The target is an XRE family transcriptional regulator from the Bacteroidota/Chlorobiota group. The site considered here spans helices and loops, mixing aromatic, polar and positively charged side chains.

Target sequence: MSKSVVKSEIELFAINKAKKLREEANLSQSELAFKLGVSNGFIGQVESIKFPSKYNLDHIDKLALIFNCSPKEFLPELPINKNSEEFLL

The binder is a nanobody, numbered sequentially along its chain, with binding loops CDR1, CDR2 and CDR3.

Starting sequence: QVQLVESGGGLVQPGGSLRLSCAASGFTFSDYYMTWVRQAPGKGPEWIATILYDGDADYDDSTKGRFTISRDNAKNTLYLQMTSLKPEDTALYYCAKEDPDNEWGPRDEEKYRGPGTQVTVSS

In silico complex, binder last:
């Protein structure tokens, strides 16, 4: 079975927040990779839906330092799965 | 020993095309993502593209649509087809082996890369 999507909604939340901050800071993917201490292609892989790469908690902590924000900014305020049909019943 | 050797660079006029090759040995080529990176004098390294085991790939926005990464796992060879070349594409181009599980990574890319091939785009 071929898979093209390998990231969960919570993983994508963190990725999209970091991407927004990177773009607001006018940093290329390679420039952020250098600041984060990862390979030159890692940010591109993380930001791509084609790759399984994602940020771990140590990455999130460093991203918060780089962007001068709370690590909490990379997580939603509420659980992503709060809209299950079980809630509506 | 991991060895990567790039070739196919050279001098080309703006609007021209080049095809770079990267010959790999010393590891199971098909088990790894492969990456092209370039570095111009006075600039940091710039990611171009990464290709998965099956040939699926993604690209930095600056070269998307002009450059194509591909691989031939039977020949242990990585390729970069470059078209519509511009003076700002002038750089040393090198390939690198990447572990897909490498969350802390510049060391693999720095350790397991080739010496590069020079591409110069000038009128």

All structures and changes in binding are computed, not measured. Each variant is compared with the baseline, the best design so far. Initially that is the starting nanobody, which cannot be placed reliably on the target.

## Variant 1: Y33L

Should we expect Y33L to bind less well than the baseline?

Prediction: No, comparable binding is expected. Leucine replaces an aromatic ring in CDR1 and rests against target Phe51. The pairing is suitably hydrophobic but brings no clear advantage, so the binder keeps Tyr33.

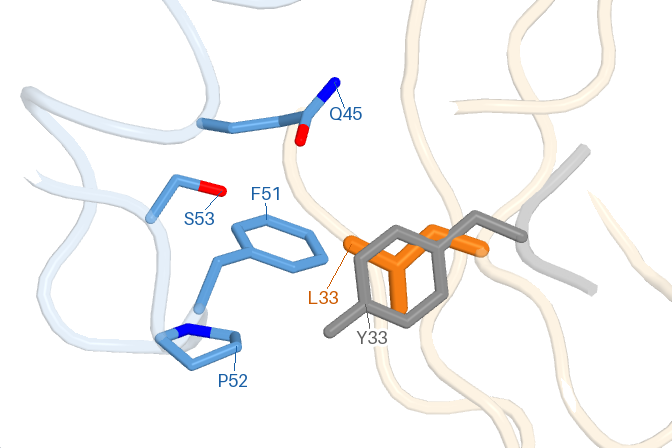
Y33L is shown with target Gln45, Phe51 and Pro52, with the old side chain gray, the new one orange and the target blue. In every panel, a dashed line is a polar contact in that particular model; the discussion ignores those that don't recur across predictions.

## Variant 2: D58W+W104L+G105Y

For binding, is D58W+W104L+G105Y an upgrade or a downgrade?

Prediction: A downgrade. Large aromatics enter CDR2 at position 58 and CDR3 at 105, while 104 loses its rings. Neither design has a dependable pose, so contacts cannot explain the loss.

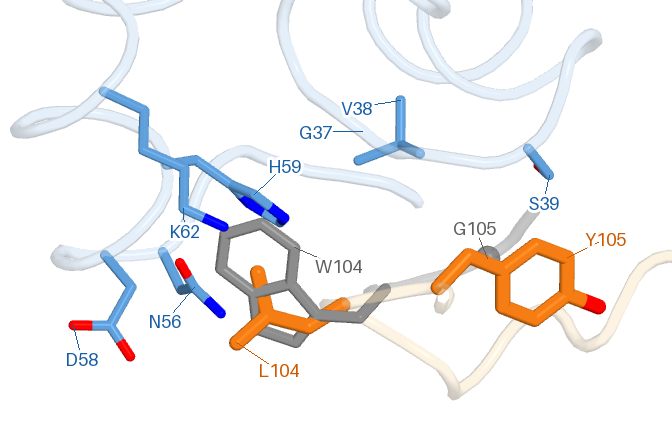
W104L and G105Y appear with target Val38, Ser39, Asn56 and His59.

## Variant 3: T50A+P106L+E109S

Does T50A+P106L+E109S improve recognition of the target?

Prediction: No, modelled recognition is about the same. Ala50 in CDR2 meets target Phe51. In CDR3, Leu106 grazes target Ser39 and Ser109 finds no lasting partner. The baseline stays.

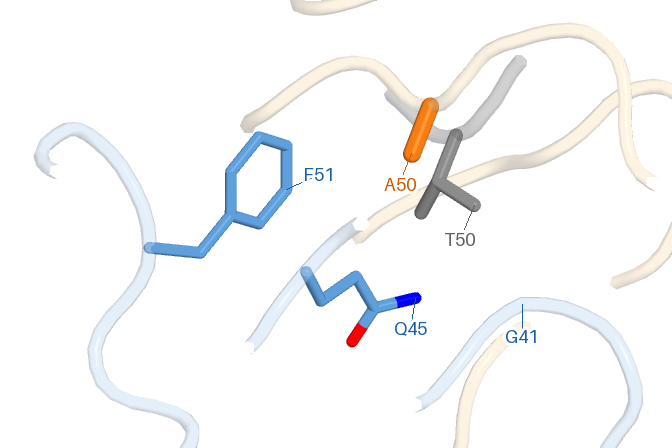
T50A is shown with target Gly41, Gln45 and Phe51.

## Variant 4: N102Y+G105N+E109R

Where does N102Y+G105N+E109R belong: stronger binder, weaker binder or no change?

Prediction: No appreciable change. CDR3 gains a ring, loses a flexible glycine and reverses a charge, yet the binder's placement remains uncertain. Nothing is carried forward.

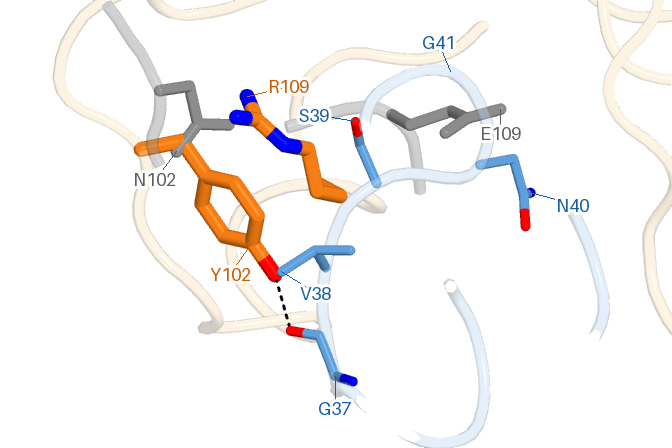
E109R and N102Y appear with target Gly37 through Gly41.

## Variant 5: A57E+E98T+P100T

Would we anticipate poorer binding from A57E+E98T+P100T?

Prediction: Yes, weaker binding is anticipated. CDR2 gains an acid, while CDR3 trades an acid and a rigid proline for threonines. Without a trustworthy pose, the cause stays open.

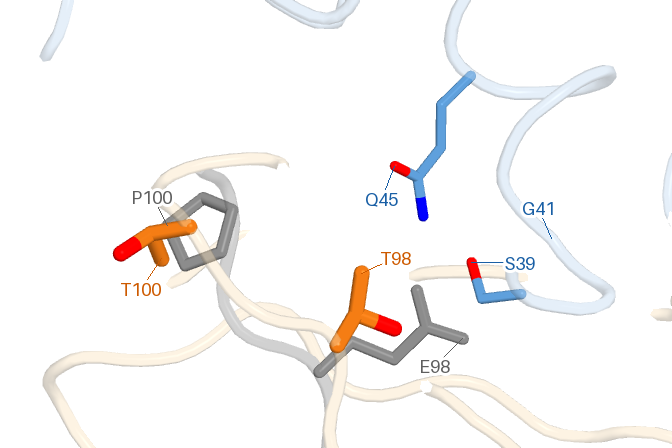
E98T and P100T are drawn with target Ser39, Gly41 and Gln45.

## Variant 6: W104D

Is W104D a step up or down for binding?

Prediction: Neither; a sideways move. Swapping a bulky CDR3 tryptophan for a small acid leaves the pose unresolved, and the baseline stands.

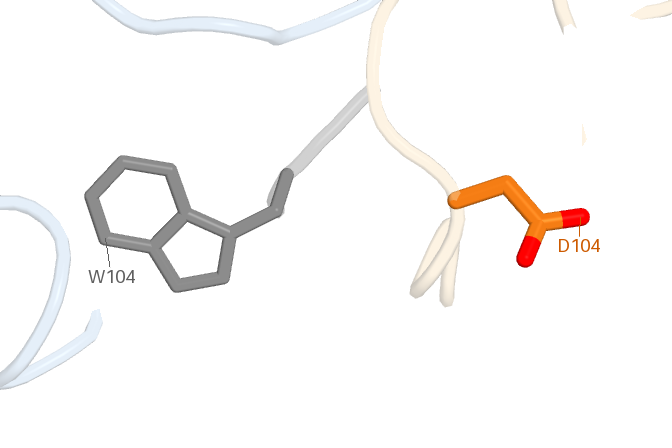
W104D is shown with the old binder laid onto the new pose.

## Variant 7: D58T+P106Y

Does D58T+P106Y confer better recognition?

Prediction: Yes, computed recognition improves. The binder now has a defined pose, with Thr58 in CDR2 against target Ser48 and Phe51, and Tyr106 in CDR3 brushing target Ser39.

Threonine is uncharged and carries a methyl group, so it plausibly suits an aromatic neighbor better than aspartate, which is costly to remove from water. Still, neither substitution is tested alone. Both enter the baseline.

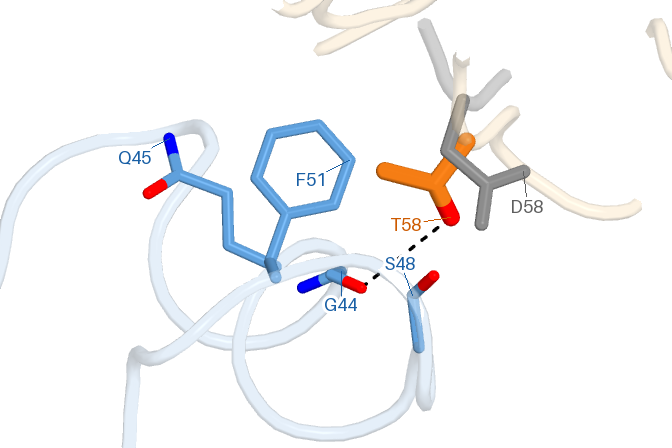
D58T appears with target Gly44, Gln45, Ser48 and Phe51.

## Variant 8: R107K

Which bin fits R107K: stronger, weaker or unchanged binding?

Prediction: Essentially unchanged. Arg107 in CDR3 lies against target Gly37 and Val38 and hydrogen-bonds to the target backbone at Phe34 and Val38. Lysine keeps the packing and positive charge but loses those bonds, suggesting they add little. Arginine stays.

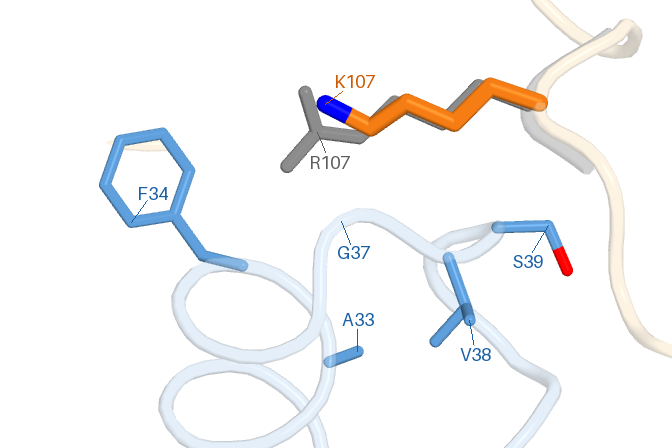
R107K is drawn with target Phe34, Gly37 and Val38.

## Variant 9: E109L

Should E109L bind less well than the baseline?

Prediction: No, similar binding is expected. Glu109 in CDR3 sits against target Ser39 and hydrogen-bonds to both the backbone and side chain of target Asn40. Leucine makes no persistent contact, so the contacts do not explain the tie. Glutamate remains.

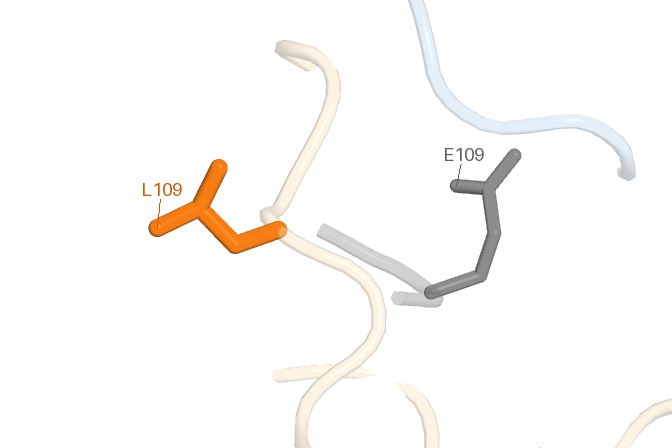
E109L is shown with the old binder superimposed on the new pose.

## Variant 10: L52S

Does L52S upgrade or downgrade binding?

Prediction: An upgrade. This CDR2 position touches target Phe51 both before and after, so no new partner accounts for the gain. Perhaps the smaller serine lets the loop settle more comfortably around the ring. Ser52 joins the baseline.

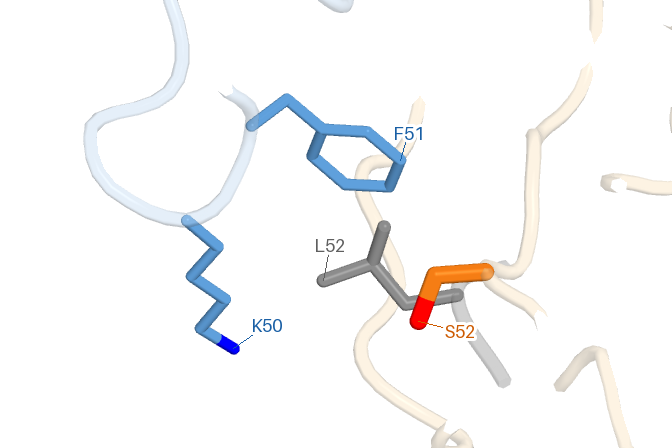
L52S appears with target Lys50 and Phe51.

## Variant 11: D56K+T58R+R107E

Is the target better recognized with D56K+T58R+R107E?

Prediction: No, modelled recognition is far worse, and the pose becomes unreliable. In the baseline, binder Asp56 meets target Lys50. Binder Thr58 nestles among target Gln45, Ser48 and Phe51 and hydrogen-bonds to the target's Gly44 backbone.

The new lysine may repel target Lys50, and arginine may crowd threonine's niche. At binder position 107, glutamate cannot donate the hydrogen bonds that arginine makes. Any of these could contribute, and all are discarded.

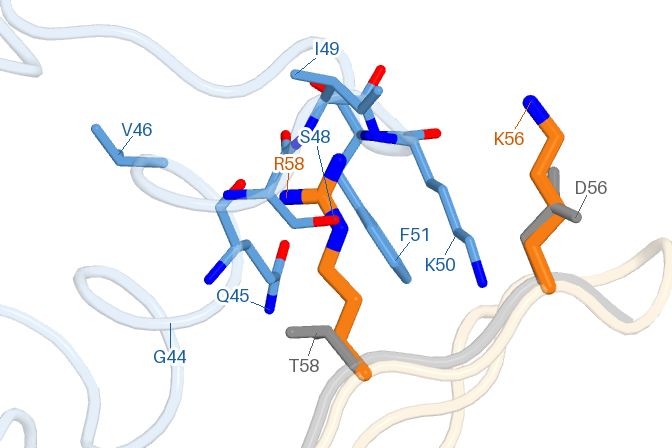
T58R and D56K, laid onto the earlier design's pose, appear with target Gln45, Ser48, Lys50 and Phe51.

## Variant 12: N102D+W104Y+E109D

How should we sort N102D+W104Y+E109D: stronger, weaker or no change?

Prediction: Stronger binding is expected. All three sit in CDR3. Asp102 skims target Phe42, where asparagine had no steady partner. Tyr104 keeps a hydrogen bond from its backbone to target His59 but gives up tryptophan's packing against target Asn56 and His59. The shorter Asp109 retains glutamate's contacts and also packs against target Asn40.

Elsewhere, binder Thr58 loses its bond to target Gly44. A closer CDR3 fit may outweigh these losses, though no single substitution can claim the credit. All three enter the baseline.

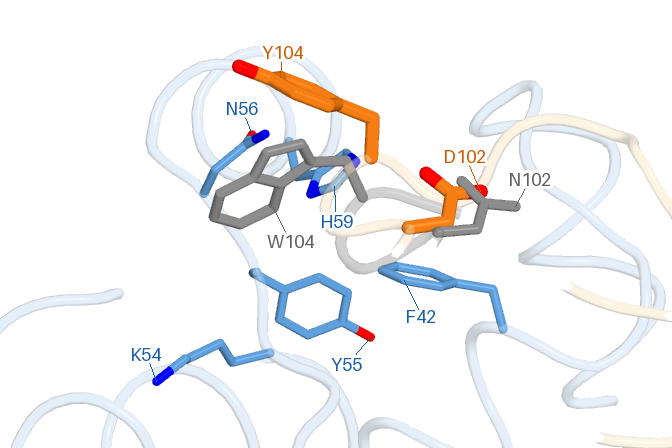
W104Y and N102D are shown with target Phe42, Lys54, Asn56 and His59.

## Variant 13: S52L+E98I

Would we expect S52L+E98I to weaken binding?

Prediction: Yes, weaker binding is expected. Binder Leu52 reaches target Lys50 as well as Phe51. In CDR3, Glu98 hydrogen-bonds to target Gln45, which the nonpolar Ile98 only grazes.

Other contacts shift too. Binder Ala57, Tyr104 and Tyr106 gain contacts, while binder Arg107 loses its packing and Asp109 its bond to the side chain of target Asn40. The gains apparently fail to compensate, and the baseline holds.

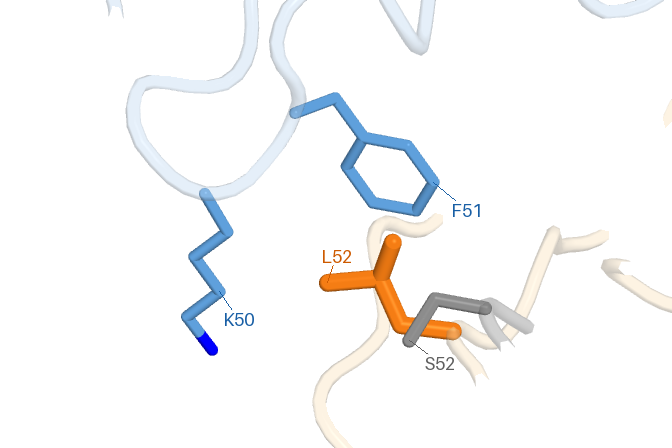
S52L is drawn with target Lys50 and Phe51.

## Variant 14: S52L+E103S

Is S52L+E103S a binding upgrade or downgrade?

Prediction: A downgrade. Binder Leu52 again adds contact with target Lys50. In CDR3, Glu103 lightly touches target Phe42, Lys54, Asn56 and His59, and serine keeps all but Asn56. Undoing the helpful L52S is a likely cause, though removing an acid near target Lys54 could also matter.

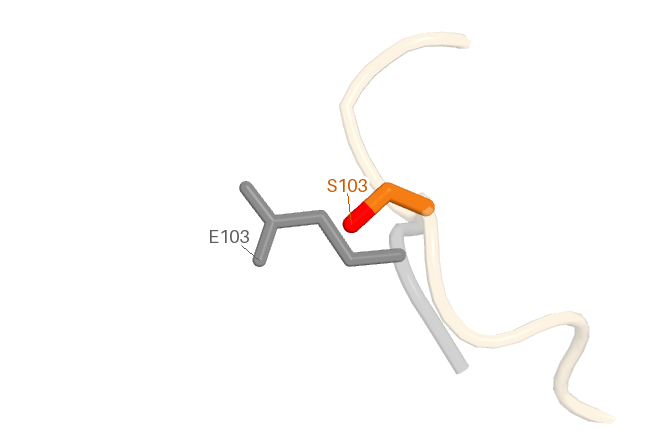
The binder's E103S substitution is shown close up.

## Variant 15: S52L+E98I+E103S

Does the combination S52L+E98I+E103S improve recognition?

Prediction: No, computed recognition worsens. The backbones of binder Ser103 and Ala57 gain hydrogen bonds to the target's Lys54 backbone and Lys50, respectively. But binder Ile98 cannot keep glutamate's bond to target Gln45, and the bulkier leucine is back against target Phe51. The new bonds seem insufficient, and the baseline is retained.

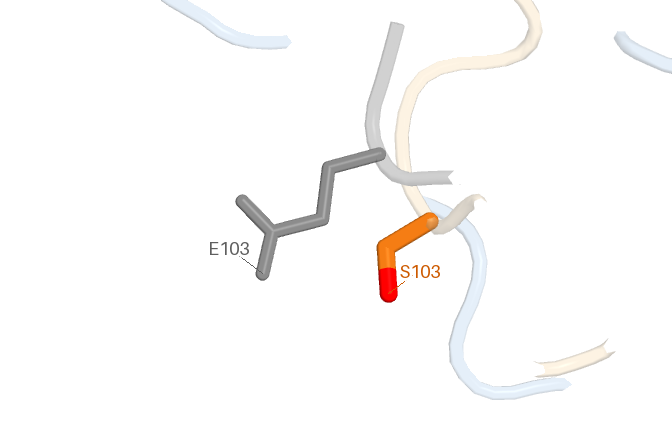
E103S is shown within this variant.

## Variant 16: D109N

Does D109N fall under stronger binder, weaker binder or no change?

Prediction: Weaker binder. Binder Asp109 packs against target Ser39 and Asn40 and hydrogen-bonds to the latter's backbone and side chain. Asparagine, similar in size but neutral, merely brushes target Ser39, although binder Thr58 regains its bond to target Gly44.

A carboxylate is probably the better hydrogen-bond acceptor here. Since E109L is tolerated in an earlier baseline, that benefit may depend on aspartate's shorter reach or on the surrounding loop. Aspartate stays.

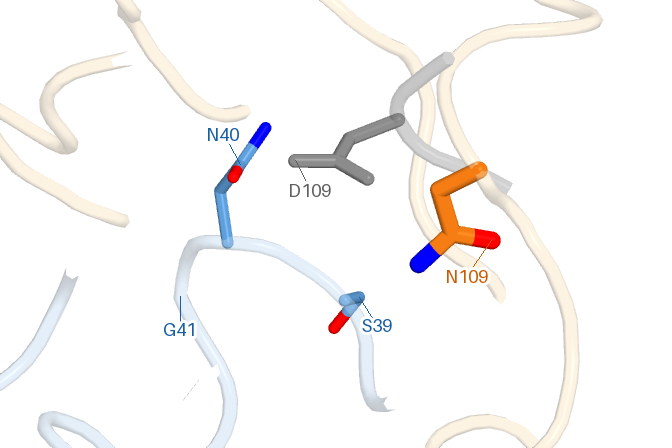
D109N appears with target Ser39, Asn40 and Gly41.

## The resulting design

The best design is variant 12, carrying L52S+D58T+N102D+W104Y+P106Y+E109D. It is predicted to bind far better than the start, with a confidently modelled interface.

Final sequence: QVQLVESGGGLVQPGGSLRLSCAASGFTFSDYYMTWVRQAPGKGPEWIATISYDGDATYDDSTKGRFTISRDNAKNTLYLQMTSLKPEDTALYYCAKEDPDDEYGYRDDEKYRGPGTQVTVSS

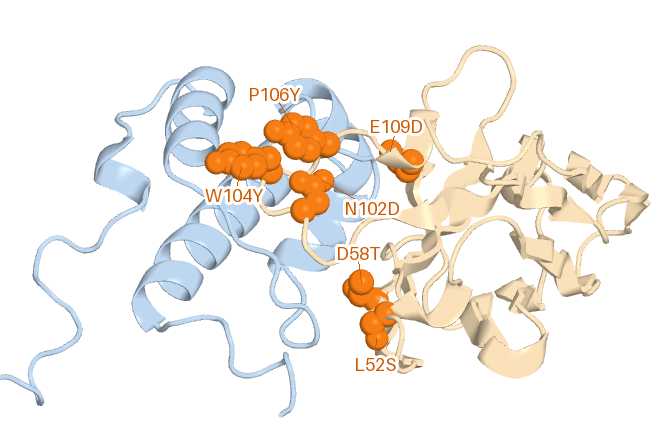
The final complex shows the target in pale blue and the binder in pale orange, with side chains that differ from the start as orange spheres.

## What this target wants

The predictions favor surrounding target Phe51 with binder Tyr33 and the small, uncharged Thr50, Ser52 and Thr58. Serine at 52 has the clearest support, because its gain is isolated. Nearby, binder Asp56 meets target Lys50 and binder Glu98 hydrogen-bonds to target Gln45, so both acids look worth keeping. Framework Trp47, never varied, covers target Asn40, Gly41 and Gly44.

In CDR3, the predictions favor aspartate at 109, facing target Asn40. Binder Tyr104 and Gly105 bond through their backbones to target His59 and Ser39, respectively, while either arginine or lysine at 107 can lie along target Gly37 and Val38.

On the binder, the predictions argue against leucine at 52 and asparagine at 109. With evidence only from combined substitutions, they also discourage removing the acid at 98 and, most strongly, pairing long positive side chains at 56 and 58 with an acid at 107.